The starting design is a 91-residue minibinder that lays its fourth strand and nearby loops against the helices and C-terminal tail of a GCN5 family acetyltransferase from Alphaproteobacteria. All structures and binding outcomes here are computed, not measured.

Target: MTLRPARPDEAEALTDLVMRSKQSNGYDDAFMAACADELRVTPSRIAAGNFWVAVAQGALRGCVTLDPDRATGQGTISTFFIDPDAKRQGVGRALWGQVQAAARSQGMSLLKLDADPAAVSFYQAMGFETVREVPSGSIPGRVLPQMELTLPPEA

Starting design: MIVFKFEIDGETYYAVIKDNKNGYPTAYIYKLDDGKLKFVVSFPLVNDEDKPLKDPTLVVDYDKKLLYVIDSDGEVYKYSLDDIDLAELIP

This is the structural model for those sequences.
Amino acid sequence: MTLRPARPDEAEALTDLVMRSKQSNGYDDAFMAACADELRVTPSRIAAGNFWVAVAQGALRGCVTLDPDRATGQGTISTFFIDPDAKRQGVGRALWGQVQAAARSQGMSLLKLDADPAAVSFYQAMGFETVREVPSGSIPGRVLPQMELTLPPEA
Amino acid sequence: MIVFKFEIDGETYYAVIKDNKNGYPTAYIYKLDDGKLKFVVSFPLVNDEDKPLKDPTLVVDYDKKLLYVIDSDGEVYKYSLDDIDLAELIP
Repeated sequence: MTLRPARPDEAEALTDLVMRSKQSNGYDDAFMAACADELRVTPSRIAAGNFWVAVAQGALRGCVTLDPDRATGQGTISTFFIDPDAKRQGVGRALWGQVQAAARSQGMSLLKLDADPAAVSFYQAMGFETVREVPSGSIPGRVLPQMELTLPPEA
Repeated sequence: MIVFKFEIDGETYYAVIKDNKNGYPTAYIYKLDDGKLKFVVSFPLVNDEDKPLKDPTLVVDYDKKLLYVIDSDGEVYKYSLDDIDLAELIP
């Protein structure tokens, strides 16, 4: 398994991966259509950097993004998806290692994300805690747990 | 809390095993740099179903750059030490 930056020409394949991963949490087609614009991966977002992929056996198996806020020293994980056929194969843990390395090298002390409820236990294992509820960007009336993790300081 | 010392390419590291704030056993990896411990990365010590490992023990394979985690049920899990060094993989 190889971790690397995403390439802009992978945007359509990554959108497909993200949509399949999201839908594997049990969402119907109407729900998926309602959030499709939010979930779309664009070449411009990839070109902006901090967008990594896991590749195994010649295929994209997962992806993660980190959106820095240099004014506050915070980072947002806005995309973190694993191919449903590659779940429970350590892809999520490898991508998590990459995000931590990037966050450390870029001077971030706090990470945050809006978690799909199906992924809360995954983020809890990594040490994230729910700190509030926020509105979904795509589904009216839906709220999501916003989770945060303070990275350990230098000793 | 359990502490394991290991070396990669002449650099000294410590793995501290303790529960995170949610009760998950977690390996916190530090690099010894100029007499101070700098945080590198952490990994939850969970099985393939994201369940906590019981009383995990660490073994380092320096040749393969692997960290083996063995739980009290005798199950073995692999963590790549290349993930520990990932800070230099991202320009």

Binder Asn20 and Asn22 hydrogen-bond to the target backbone around Gln124, while binder Lys21 and Asp48 form salt bridges with target Glu129 and Arg93, respectively. Substitutions always refer to the binder.

## Design 1: position 87

Ala87Ile enlarges a loop residue that makes no consistent target contact. Predicted affinity is essentially unchanged. The isoleucine only grazes target Arg93 and Ala94, probably burying too little surface to matter.

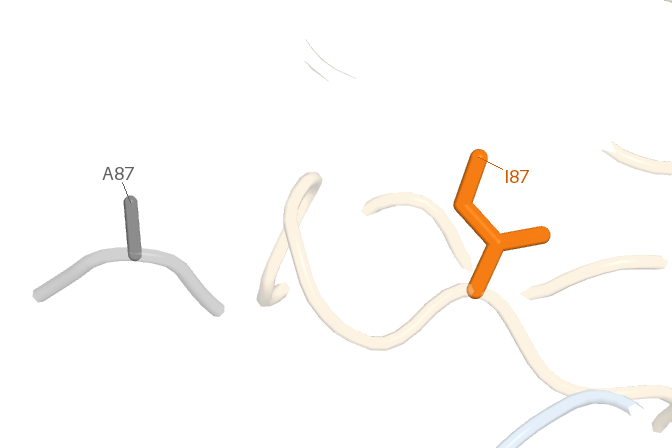
Ala87Ile, with the old binder overlaid on the new pose and no target residue near enough to draw; close-ups show old side chains gray, new ones orange and target residues blue. These views use one predicted model apiece and draw its polar contacts as dashes; the description keeps to bonds found in a majority of the models.

## Design 2: positions 24, 37 and 83

In Tyr24Arg/Leu37Val/Asp83Ala, the original tyrosine rests against target Gln124 and Ala125, the leucine shares a backbone hydrogen bond with target Ala155, and the aspartate brushes target Leu3 and Ala94. The combination is expected to reduce affinity greatly, and no reliable binding arrangement emerges. Trading an aromatic ring for a flexible cation may contribute, but no substitution is isolated.

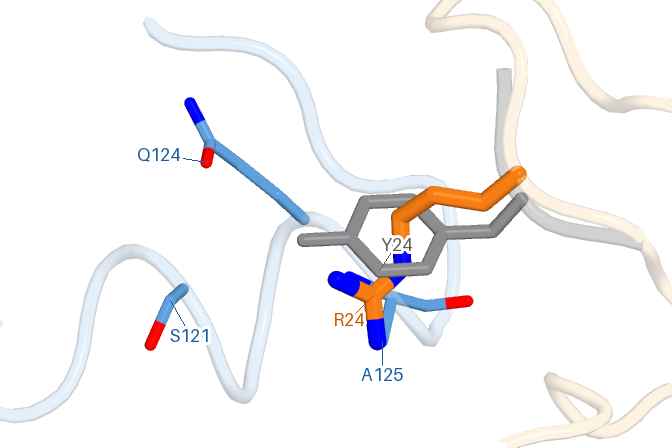
Tyr24Arg overlaid on the earlier pose, beside target Ser121, Gln124 and Ala125.

## Design 3: positions 36 and 39

Lys36Arg/Phe39Met replaces a lysine with no regular partner and a phenylalanine lying against target Pro152. The pair is expected to reduce affinity. Arg36 hydrogen-bonds to the backbone of target Ala155, but Met39 leans on target Arg104 instead, and binder residues 20 and 40 each lose a hydrogen bond. Methionine may cover proline less well than a flat ring does.

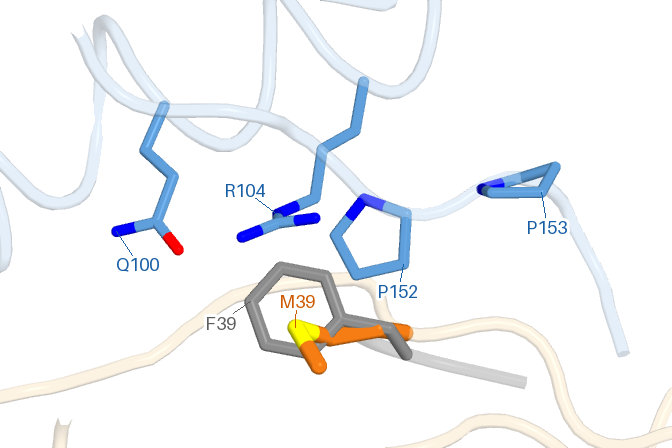
Phe39Met with target Gln100, Arg104, Pro152 and Pro153.

## Design 4: position 44

Pro44Trp alters a strand residue nestled against target Ala125 and Met126. It is expected to reduce affinity. The tryptophan additionally reaches target Gly92, Arg93, Trp96 and Phe122, but binder Val41 loses touch with target Gln100. Its bulk may disturb the strand's seating.

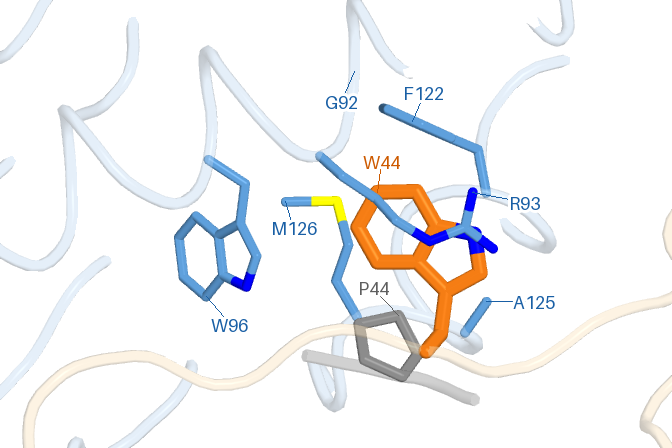
Pro44Trp amid target Gly92, Arg93, Trp96, Phe122, Ala125 and Met126.

## Design 5: position 44

Pro44Ile puts a branched side chain in place of the same proline, beside target Ala125 and Met126. A large reduction in affinity is expected, and the binder cannot be placed reliably. Both replacements are hydrophobic, so proline's compact shape or backbone constraint probably matters here.

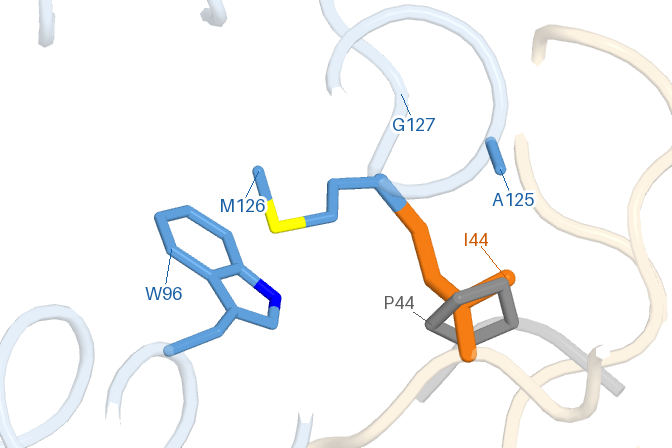
Pro44Ile near target Trp96, Ala125, Met126 and Gly127.

## Design 6: position 83

Asp83Trp changes a loop residue in glancing contact with target Leu3 and Ala94. Affinity is expected to stay about level. The tryptophan merely skims target Gly97, and gains elsewhere accompany losses, suggesting a peripheral position.

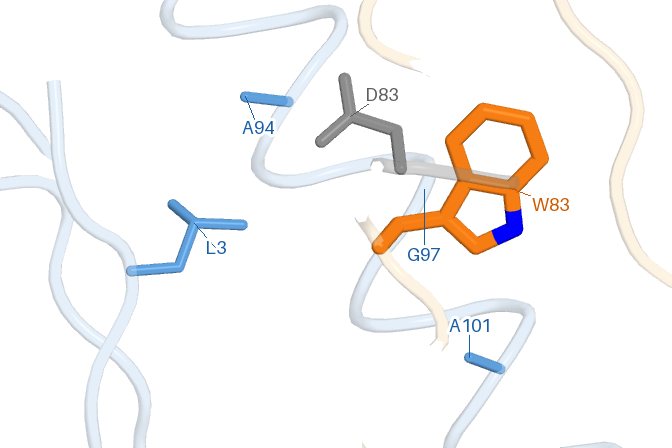
Asp83Trp with target Leu3, Ala94, Gly97 and Ala101.

## Design 7: positions 24, 28 and 30

Tyr24Arg/Tyr28Gln/Tyr30Ile removes three rings from the third strand. Tyr24 lies against target Gln124 and Ala125, Tyr28 grazes target Pro152, and Tyr30 has no lasting contact. The set is expected to reduce affinity sharply, leaving no dependable model of the complex. Arg24, shared with design 2, is a suspect, though never tested alone.

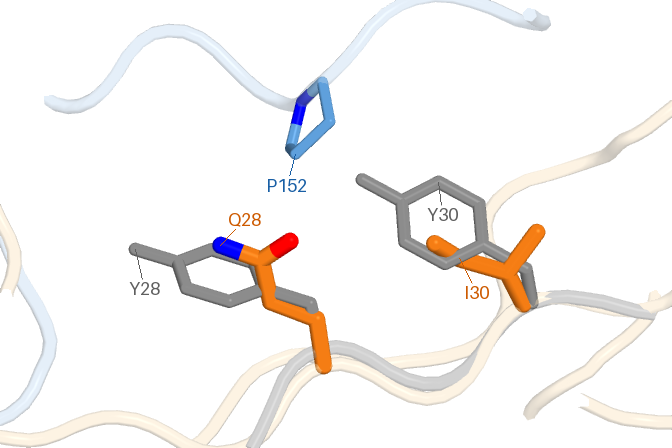
Tyr28Gln and Tyr30Ile overlaid on the earlier pose, near target Pro152.

## Design 8: position 41

Val41Ile adds one carbon to a strand residue resting against target Gln100. It is expected to enhance affinity, and this design replaces the start as the running best. Ile41 keeps that contact, and binder Glu49 gains a salt bridge with target Arg88, although binder Ser42 loses its hydrogen bond to target Trp96. Isoleucine probably fills the space better while retaining valine's preference for strands.

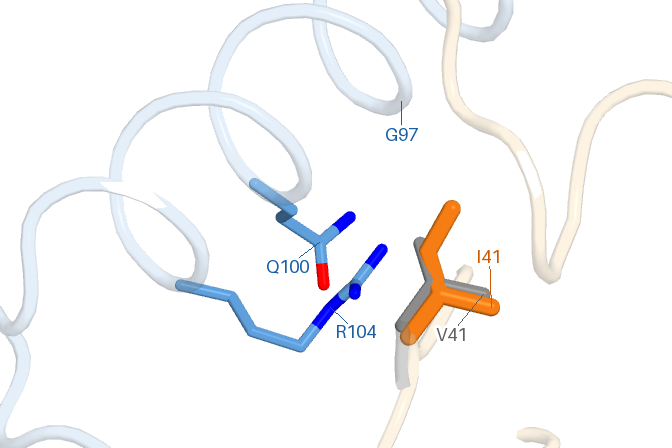
Val41Ile facing target Gly97, Gln100 and Arg104.

## Design 9: positions 39, 40 and 88

In Phe39Trp/Val40Ile/Glu88Asp, the phenylalanine now covers target Pro152 and Pro153, the valine's backbone hydrogen-bonds to target Arg104, and the glutamate brushes target Gln98. Together they are expected to enhance affinity, and all three join the running best. Trp39 extends to target Gln100, Arg104 and Leu151 while keeping both prolines. Ile40 preserves the hydrogen bond, and Asp88 has no regular partner. The broader ring is a plausible cause, but its contribution is not isolated.

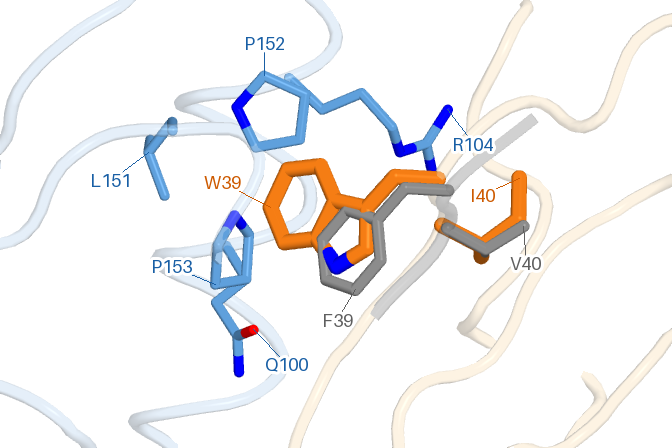
Phe39Trp and Val40Ile with target Gln100, Arg104, Leu151, Pro152 and Pro153.

## Design 10: position 20

Asn20Ser shortens a side chain that hydrogen-bonds to the backbone of target Gln124 and Ala125. This is expected to reduce affinity severely. Ser20 makes no sustained contact, the binder shifts, and binder Lys18, Asn22 and Tyr28 lose packing. Serine is probably too short to replace the amide as an anchor.

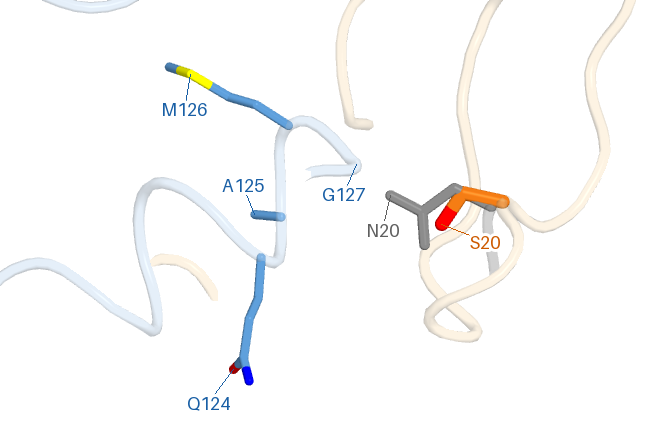
Asn20Ser beside target Gln124, Ala125, Met126 and Gly127.

## Design 11: position 46

Val46Pro changes a loop residue lightly touching target Arg93 and Ala125. A steep drop in affinity is expected. Pro46 loses those contacts, though binder Phe43 and Leu89 gain some. Proline restricts the backbone and lacks an amide hydrogen, either of which could unsettle this loop.

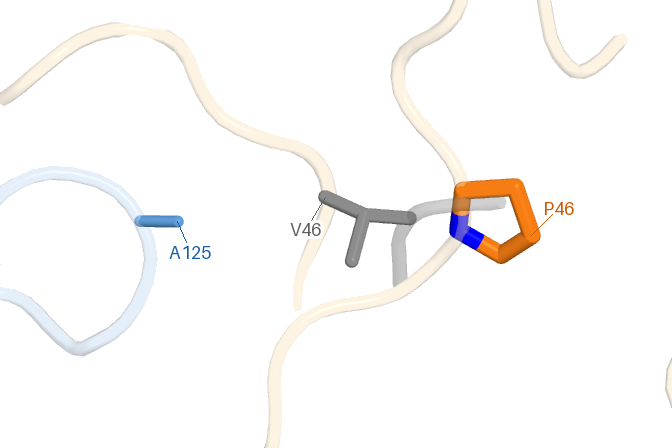
Val46Pro near target Ala125.

## Design 12: positions 28, 48 and 86

Tyr28Met/Asp48Glu/Leu86Asp touches three regions. Tyr28 now lies along target Pro153 to Ala155, hydrogen-bonding to the Glu154 backbone. Asp48 contacts target Arg88 and pairs with target Arg93, while Leu86 skims target Gln98, Ala101 and Arg104. The trio is expected to reduce affinity. The binder moves, Met28 only grazes target Pro152, Glu48 lacks the salt bridge, and Asp86 is disengaged. Any of these losses could contribute.

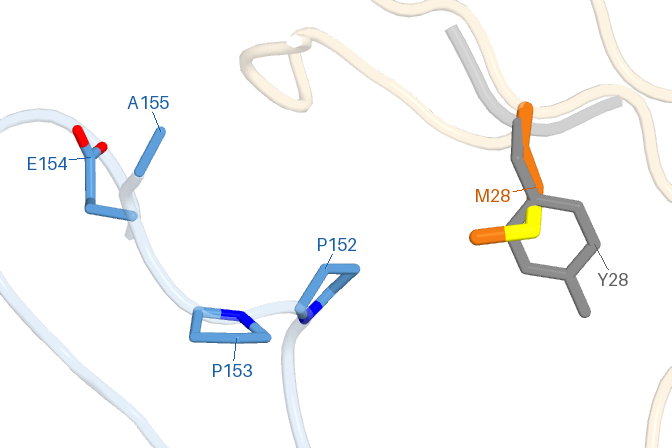
Tyr28Met with target Pro152, Pro153, Glu154 and Ala155.

## Design 13: position 43

Phe43Ile replaces a ring in marginal contact with target Trp96. Little change in affinity is expected, so the running best stands. Ile43 has no persistent contact, while binder Pro44 now meets target Trp96. The ring apparently contributes little.

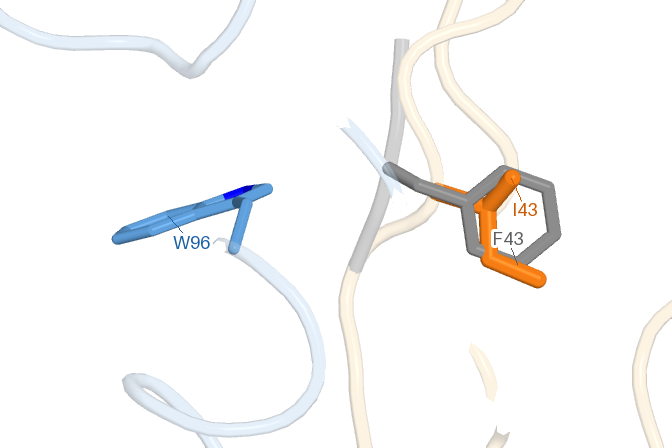
Phe43Ile near target Trp96.

## Design 14: positions 46 and 88

Val46Ile/Asp88Tyr alters the valine that brushes target Arg93 and Ala125 and an aspartate without a regular partner. The pair is expected to enhance affinity and becomes the running best. Ile46 sits firmly against both residues, its backbone hydrogen-bonding to target Arg93, while Tyr88 rests on target Ala94. Either or both may help by burying more nonpolar surface.

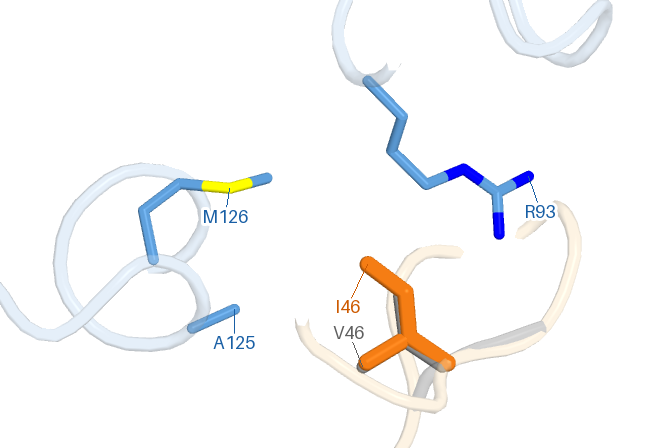
Val46Ile with target Arg93, Ala125 and Met126.

## Design 15: positions 28 and 46

Tyr28Val/Ile46Asp replaces the tyrosine lining target Pro153 to Ala155 and the isoleucine against target Arg93 and Ala125. These substitutions are expected to reduce affinity greatly. The binder repositions, Val28 loses the tail, and Asp46 only brushes its former partners, forming no salt bridge with the arginine. Lost packing at either site could be responsible.

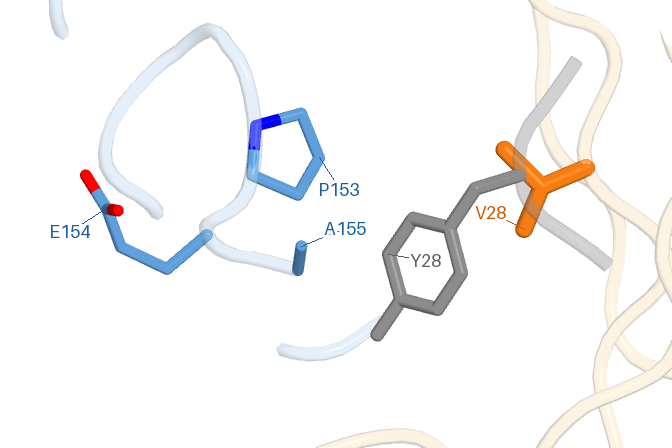
Tyr28Val beside target Pro153, Glu154 and Ala155.

## The resulting complex

Design 14 is the overall best, carrying Phe39Trp/Val40Ile/Val41Ile/Val46Ile/Glu88Tyr relative to the start. It is expected to bind far more strongly, and its interface is modelled with confidence.

Final design: MIVFKFEIDGETYYAVIKDNKNGYPTAYIYKLDDGKLKWIISFPLINDEDKPLKDPTLVVDYDKKLLYVIDSDGEVYKYSLDDIDLAYLIP

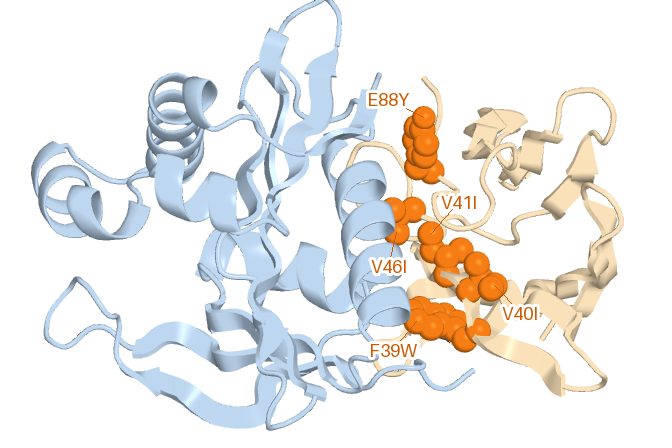
The final complex, with the target pale blue, the binder pale orange and side chains that differ from the start as orange spheres.

## What this target wants

The predictions favor a binder strand with a broad aromatic at 39 against the target's tail prolines, isoleucine at 41 against target Gln100, and proline at 44 against target Ala125 and Met126. Beyond it, they favor a branched hydrophobic residue at 46, possibly aided by tyrosine at 88.

They also favor keeping binder Asn20 to bond with the target backbone. Binder Tyr24, Tyr28 and Asp48 appear worth retaining, although they were changed only in combinations. Binder positions 43, 83 and 87 tolerate the substitutions tried, with no predicted gain.

The changes to avoid, on these predictions, are shortening Asn20, replacing Pro44 with a larger hydrophobic residue, putting proline or possibly aspartate at 46, and stripping aromatic rings from the third strand.